# Side-chain replacements in a nanobody against a DUF6894 protein

The target was a DUF6894 domain-containing protein from Mesorhizobium, possibly a single domain of it.

Target sequence: MNRYFFDVYNSDGQVLDEDGQFFESRDRARAEALRVLHDVARDEMPDRDLVKITVKVRSDNGAQMFEASLILTTGWSASAFVAPK

Starting nanobody, numbered sequentially rather than by an antibody scheme: QVQLVESGGGLVQAGGSLRLSCAASGSISSIYRMGWYRQAPGKQRELVATIYSIGYISYADSVKGRFTISRDNAKNTVYLQMNSLKPEDTAVYYCRHDEYGGDEDYDYWGQGTQVTVSS

Computed backbone of the complex, before any changes:
Amino acid sequence: MNRYFFDVYNSDGQVLDEDGQFFESRDRARAEALRVLHDVARDEMPDRDLVKITVKVRSDNGAQMFEASLILTTGWSASAFVAPK
Amino acid sequence: QVQLVESGGGLVQAGGSLRLSCAASGSISSIYRMGWYRQAPGKQRELVATIYSIGYISYADSVKGRFTISRDNAKNTVYLQMNSLKPEDTAVYYCRHDEYGGDEDYDYWGQGTQVTVSS
Repeated sequence: MNRYFFDVYNSDGQVLDEDGQFFESRDRARAEALRVLHDVARDEMPDRDLVKITVKVRSDNGAQMFEASLILTTGWSASAFVAPK
Repeated sequence: QVQLVESGGGLVQAGGSLRLSCAASGSISSIYRMGWYRQAPGKQRELVATIYSIGYISYADSVKGRFTISRDNAKNTVYLQMNSLKPEDTAVYYCRHDEYGGDEDYDYWGQGTQVTVSS
């Protein structure tokens, strides 16, 4: 078991992990970060044209070892502004 | 199989505080996320706060700065400290314990505890 730290960044700011969580390996920590990132993005997705949520995984010595982001961009096409039916 | 028991609800005046507890018992194999949802009469159930396996905590915008979720892993218990309560916080509060994320057979809900905030 090794300790890993999970910092989360979104449009509203950042949450730095001061406590850490234990995993068997860096690969297990990476997999869990990706799974949580997916669910956080789905559950917290704001009604915005741009949504970016990032998770960064740090090891016990403070070095960042993994980073993943989910990015959604949206926009209406010009045809959406033709007279409604 | 996991059983969830909520406690700590009740009647409180606006501006007051309550602390909800949710104790989990039974065969708990893992913890993907635990959290609180609420449902007011005539409304859909909404997310209040969640703690994920990586320690990340998420709050609904309507409760940020007033509510604090925490957990005691040794007791398999999650808490919701509710401060500066408003009449709009009146609802039945449900505890959720999701072991595996995405498998409904391992996504458990408590019976609910009533919170009533008088003006």

All structures and outcomes described here were predicted by a model, and none was measured in an experiment.

## Trial 1: Position 56

Leucine in place of Tyr56, in the binder's CDR2 loop, ranked worse than the starting design. The tyrosine had rested against the target's Val8, Val15 and Val40, and the model could not place the variant reliably. Leucine is hydrophobic too, but it may lack the reach and breadth to cover these valines.

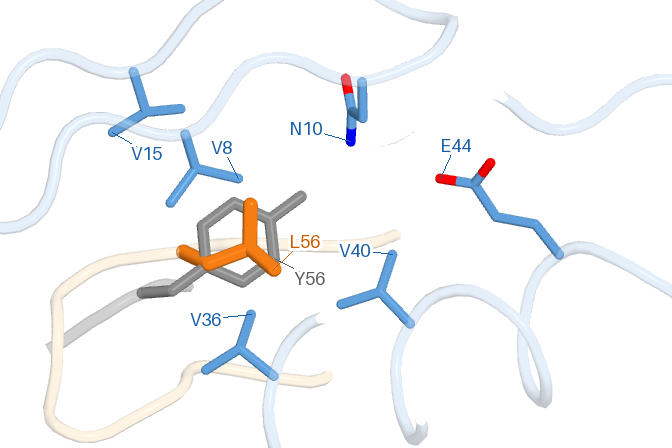
Leucine (orange) in place of Tyr56 (gray), with target residues including Val8, Val15 and Val40 in blue. Only one of the repeated predictions is pictured each time, with dashes for its possible hydrogen bonds; the text follows the consensus of the predictions, so the two can differ.

## Trial 2: Positions 32 and 52

Phenylalanine in place of Tyr32 (CDR1), with glycine in place of Tyr52 (CDR2), was predicted to be severely damaging. Tyr32 had lain along the target's helical Arg35, Val36 and Asp39, hydrogen bonding to Asp39 and the Arg35 backbone. Tyr52 had covered target Asp39 and Val40. No dependable binding arrangement emerged, and either the lost hydroxyl or the lost side chain could have been responsible.

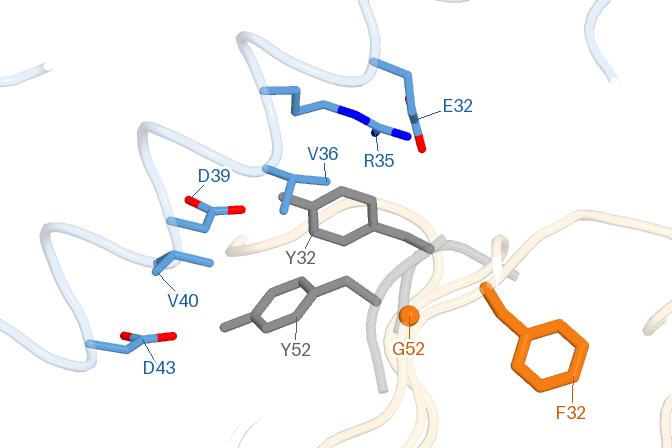
Phenylalanine in place of Tyr32 and glycine in place of Tyr52, overlaid on the earlier pose near target Arg35, Val36, Asp39 and Val40.

## Trial 3: Positions 32 and 56

With valine in place of Tyr32 and arginine in place of Tyr56, the nanobody was far less likely to bind, by the model. Its position on the target became uncertain. Valine cannot make tyrosine's side-chain hydrogen bonds, and arginine brought charge to a site facing target valines, so both were plausible culprits.

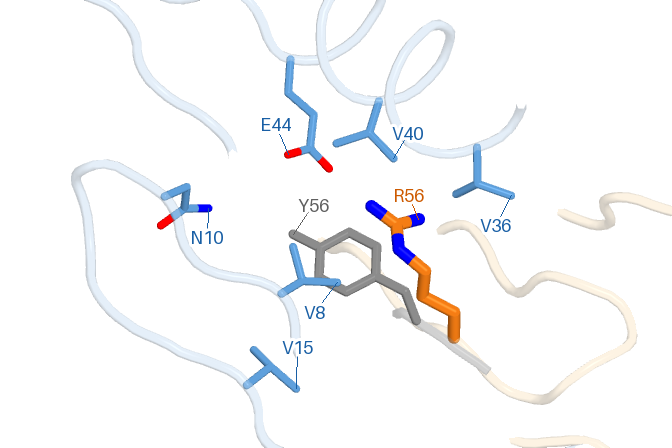
Arginine in place of Tyr56, overlaid on the earlier pose near target Val8, Val15 and Val40.

## Trial 4: Position 52

Asparagine in place of Tyr52 ranked far worse. The model found no convincing fit, which suggested that a short polar amide could not stand in for the ring over target Asp39 and Val40.

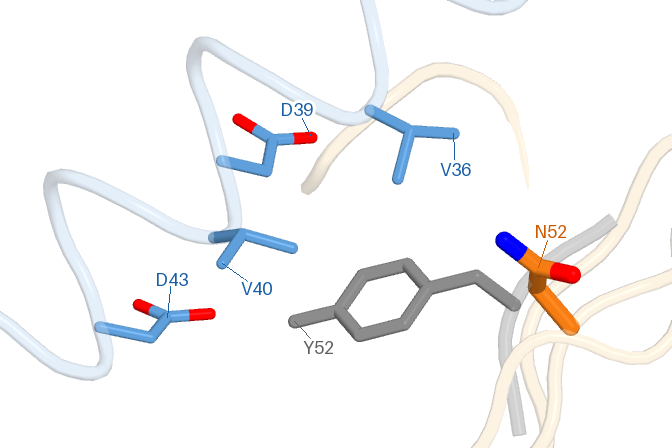
Asparagine in place of Tyr52, overlaid on the earlier pose near target Asp39 and Val40.

## Trial 5: Position 52

Leucine in place of Tyr52 was predicted to be strongly damaging. Again the complex could not be modelled with confidence. Hydrophobicity alone seemed insufficient against target Asp39 and Val40, where a flat aromatic face may matter.

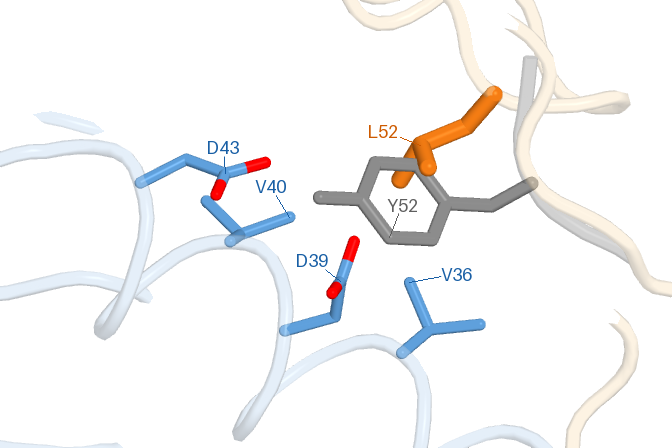
Leucine in place of Tyr52, near target Val36, Asp39, Val40 and Asp43.

## Trial 6: Position 55

The variant with leucine in place of Gly55, in CDR2, ranked far worse. The glycine had made no consistent target contact, so lost contacts did not explain why the pose became unreliable. Glycine permits backbone angles that other residues resist, and the loop may have needed that freedom.

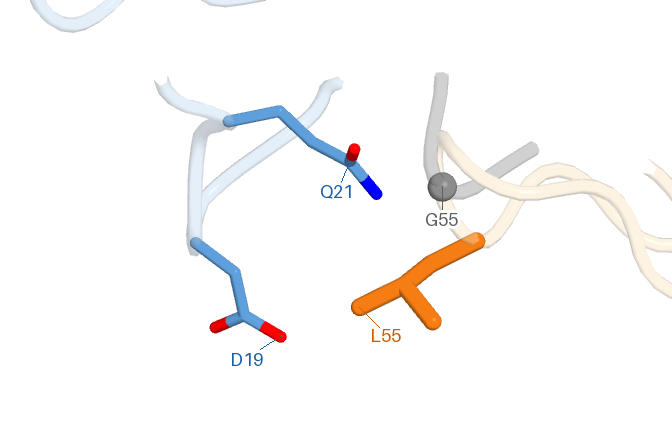
Leucine in place of Gly55, near target Asp19 and Gln21.

## Trial 7: Position 53

Threonine in place of Ser53, in CDR2, made binding less likely, by the model. Serine had grazed target Gln21 and Glu32, while threonine brushed only Gln21. So small a difference offered little explanation, and the starting design remained the current lead.

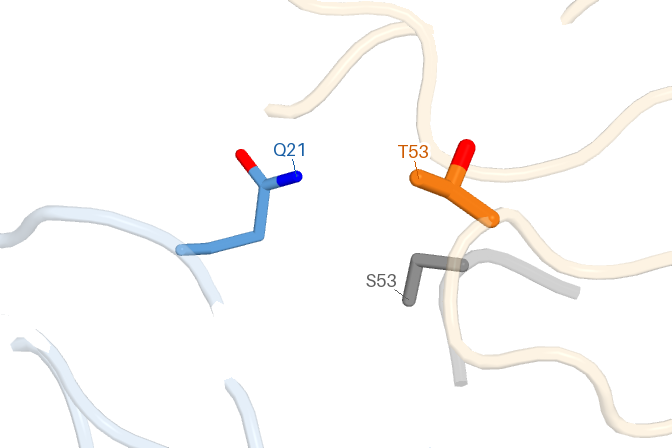
Threonine in place of Ser53 beside target Gln21, with the old binder overlaid on the new pose.

## Trial 8: Positions 58 and 100

Isoleucine in place of Ser58 (CDR2), with arginine in place of Tyr100 (CDR3), was predicted to be advantageous. Ser58 had only skimmed target Glu44, whereas isoleucine settled against Val40, Asp43 and Glu44. Tyr100 had scarcely reached target Arg35, whereas arginine lay against Phe23 and Glu32, formed a salt bridge with Glu32 and hydrogen bonded to Gln21.

Both sites had turned marginal contacts into substantial ones, one through hydrophobic bulk and one through complementary charge, so neither could take sole credit. The pair was carried forward as the current lead.

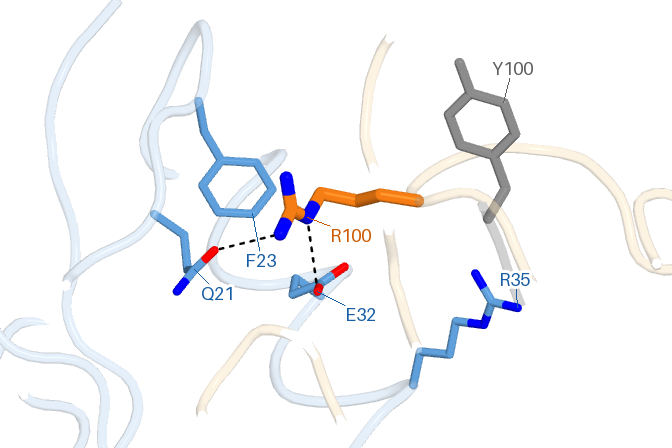
Arginine in place of Tyr100 near target Gln21, Phe23, Glu32 and Arg35, with the old binder overlaid on the new pose.

## Trial 9: Positions 33 and 53

Asparagine in place of Arg33 (CDR1) and aspartate in place of Ser53 together ranked worse than the current lead. Arg33, though close to the like-charged target Arg35, had formed a salt bridge with Asp39, which asparagine reduced to a hydrogen bond. Ser53 had made a backbone hydrogen bond to target Gln21, while aspartate put negative charge near Glu32.

The pose shifted, and binder Tyr32 lost its hydrogen bonds to target Arg35 and Asp39. Both replacements probably suited this acidic surface poorly.

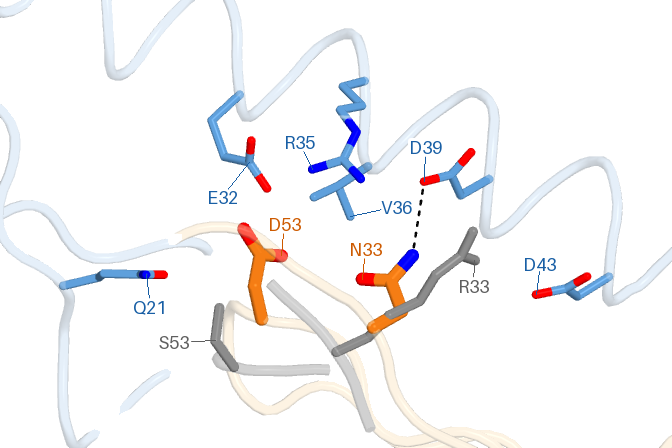
Aspartate in place of Ser53 and asparagine in place of Arg33, near target Gln21, Glu32, Arg35 and Asp39.

## Trial 10: Position 54

Arginine in place of Ile54, in CDR2, was predicted to be tolerated, ranking about level with the current lead. Isoleucine had contacted target Phe6 and Val36. Arginine kept Phe6, formed salt bridges with Asp17 and Glu32, and hydrogen bonded to Gln21. These gains may have been offset by losing Val36 and binder Tyr32's bond to the target Arg35 backbone. Ile54 stayed.

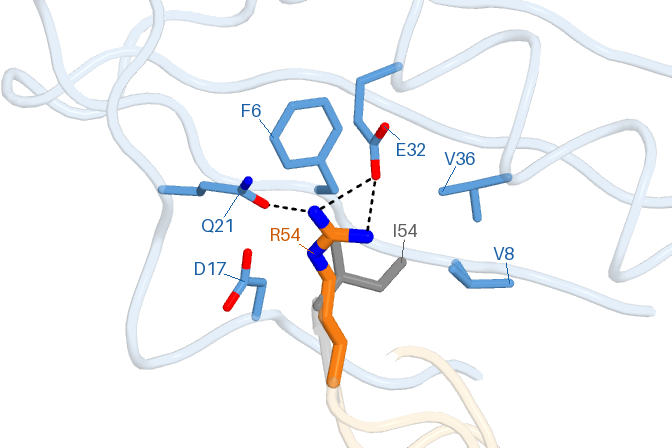
Arginine in place of Ile54, among target Phe6, Asp17, Gln21, Glu32 and Val36.

## Trial 11: Position 52

Leucine in place of Tyr52, this time in the current lead, ranked worse. It touched target Asp39 but missed Val40, which tyrosine had covered. Binder Ile58 also lost Val40, and binder Arg100 lost target Phe23. The ring thus appeared to help seat other parts of the interface.

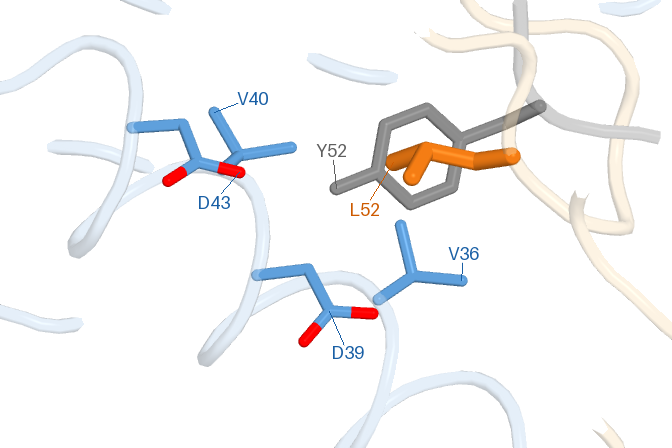
Leucine in place of Tyr52, beside target Asp39 and Val40.

## Trial 12: Positions 52 and 53

With phenylalanine in place of Tyr52 and valine in place of Ser53, the design was more likely to bind, by the model. Phenylalanine preserved the contacts with target Asp39 and Val40, suggesting that the ring mattered more than the hydroxyl. Valine nestled against target Gln21, which serine had engaged through a backbone hydrogen bond. Neither was tested alone, and both entered the current lead.

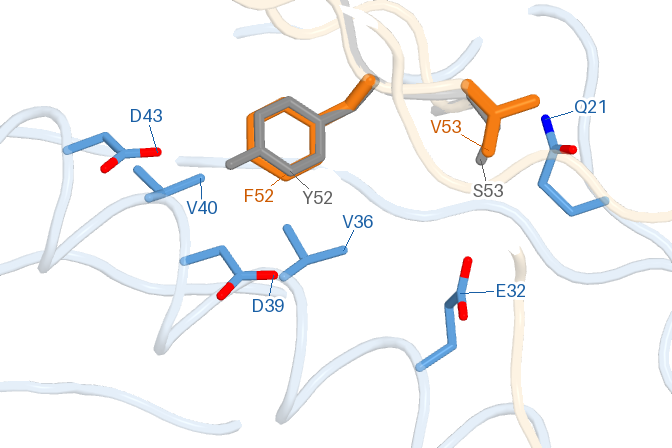
Phenylalanine in place of Tyr52 and valine in place of Ser53, near target Gln21, Asp39 and Val40.

## Trial 13: Position 99

Tyrosine in place of Glu99, in CDR3, ranked better and joined the current lead. Both residues made the same backbone hydrogen bond to target Arg35, so the contacts did not explain the gain. Removing a negative charge may have helped against a largely acidic site.

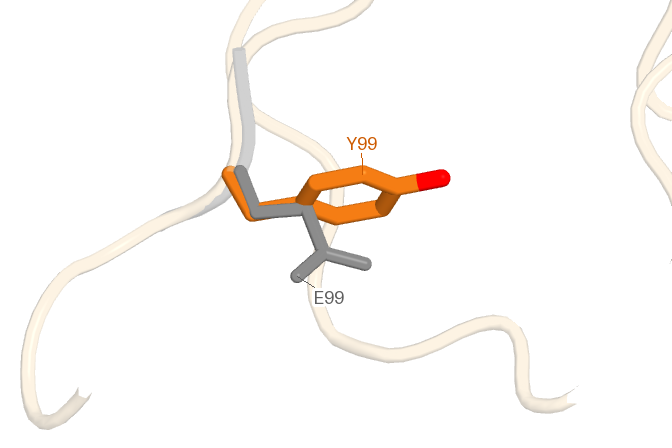
Tyrosine in place of Glu99, with no target residue close enough to be drawn.

## Trial 14: Positions 30 and 101

Asparagine in place of Ser30 (CDR1), with glutamate in place of Gly101 (CDR3), was predicted to be damaging. Neither position made lasting target contact, before or after. However, neighboring binder Arg100 left target Phe23 and pressed against the like-charged Arg35, so the effect may have been indirect, through loop shape.

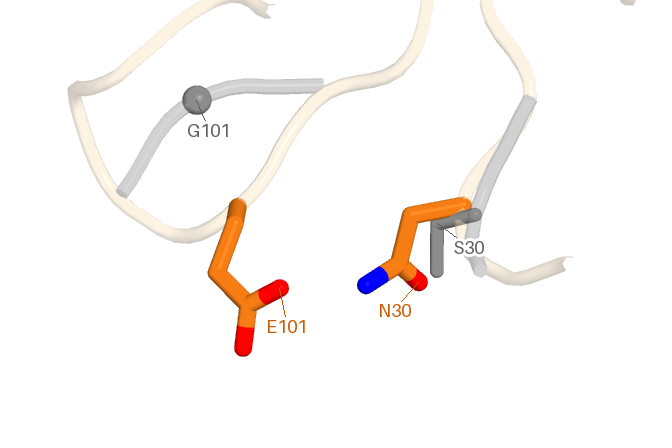
Glutamate in place of Gly101 and asparagine in place of Ser30, with the old binder overlaid on the new pose and no target residue near enough to draw.

## Trial 15: Positions 98 and 102

Glutamate in place of Asp98 and proline in place of Gly102, both in CDR3, left the ranking essentially unchanged. Aspartate had only grazed target Arg35. The longer glutamate formed a salt bridge with it but also approached the negative Asp39, perhaps cancelling the benefit. Proline brushed target Arg28, where glycine had made no regular contact. Neither was kept.

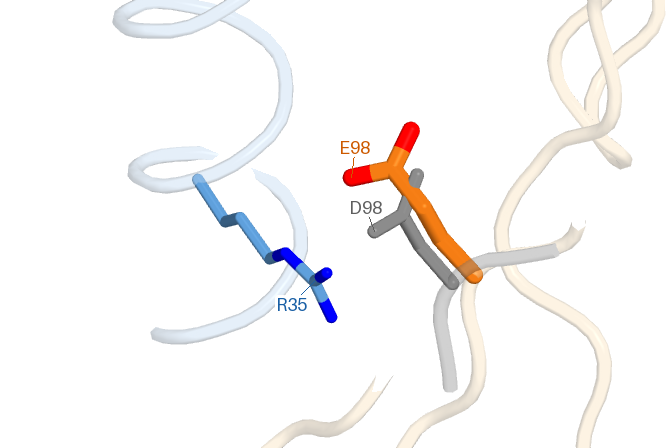
Glutamate in place of Asp98, beside target Arg35.

## Trial 16: Positions 53 and 56

Glutamine in place of Val53, with valine in place of Tyr56, ranked worse. Glutamine only skimmed target Asp19 and Gln21, giving up Val53's snug contact and backbone hydrogen bond with Gln21. Valine at 56 still met target Val8, Val15 and Val40, but lost the hydrogen bonds that tyrosine made to Asn10 and Glu44 in the current lead. Either loss could have contributed.

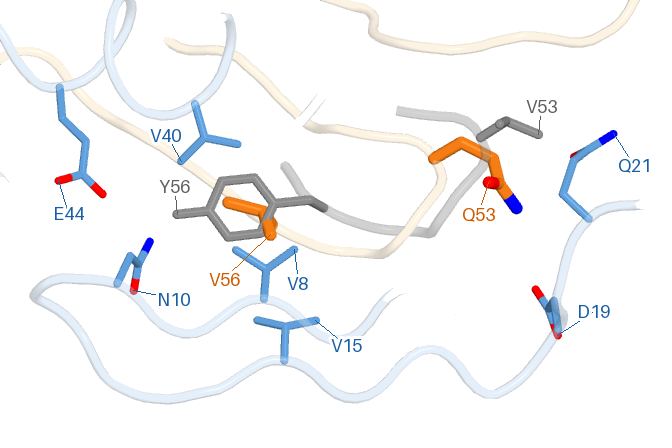
Valine in place of Tyr56 and glutamine in place of Val53, near target Val8, Asn10, Val15, Gln21, Val40 and Glu44.

## Trial 17: Positions 52 and 98

Methionine in place of Phe52, with glutamine in place of Asp98, was predicted to be highly damaging. Methionine met target Val36 instead of Asp39 and Val40, and glutamine lost aspartate's light contact with Arg35. Binder Tyr32 also lost its hold on target Glu32 and Arg35. Removing the ring fitted the earlier pattern at 52, although glutamine may have shared the blame.

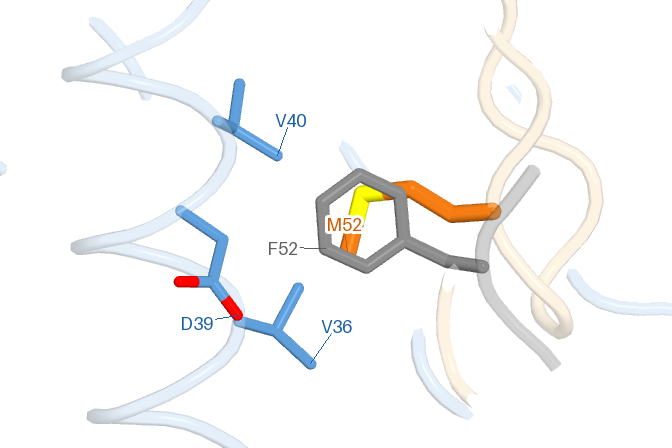
Methionine in place of Phe52, near target Val36, Asp39 and Val40.

## The resulting design

The best design came from trial 13 and carried Phe52, Val53, Ile58, Tyr99 and Arg100. It ranked far better than the start, and its interface was predicted with confidence.

Final sequence: QVQLVESGGGLVQAGGSLRLSCAASGSISSIYRMGWYRQAPGKQRELVATIFVIGYIIYADSVKGRFTISRDNAKNTVYLQMNSLKPEDTAVYYCRHDYRGGDEDYDYWGQGTQVTVSS

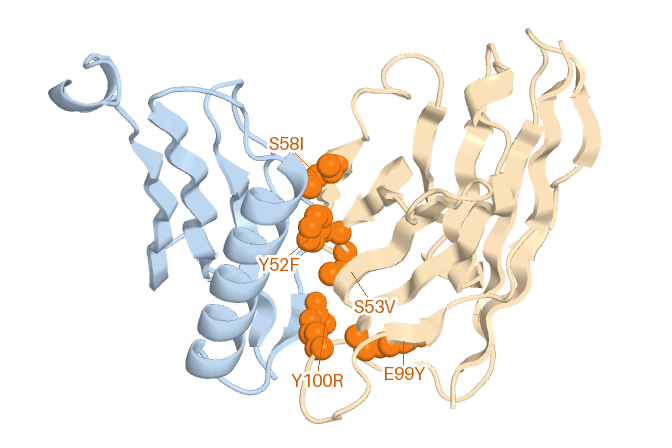
The final complex, with the target pale blue, the binder pale orange and the side chains that differ from the start as orange spheres.

## What this target wants from a binder

The predictions favored aromatic side chains at three binder positions: tyrosine at 32, hydrogen bonding along the target helix from Arg35 to Asp39; a ring at 52, over Asp39 and Val40; and tyrosine at 56, covering Val8, Val15 and Val40 while bonding to Asn10 and Glu44. Tyr32 was only ever replaced alongside another residue, so its case rested mainly on its contacts.

Around these, the favored design set branched hydrophobic residues at 53, 54 and 58, against target Gln21, Phe6 and Val40 respectively, although arginine was tolerated at 54. Binder Arg33 paired with target Asp39 and Asp43, and binder Arg100 with target Glu32. Tyrosine was preferred to glutamate at 99.

The predictions argued against non-aromatic residues at 52 or 56, against leucine in place of Gly55 and, less firmly, against negative charge near target Glu32. Extra salt bridges brought no predicted gain when they came with lost contacts or a nearby like charge.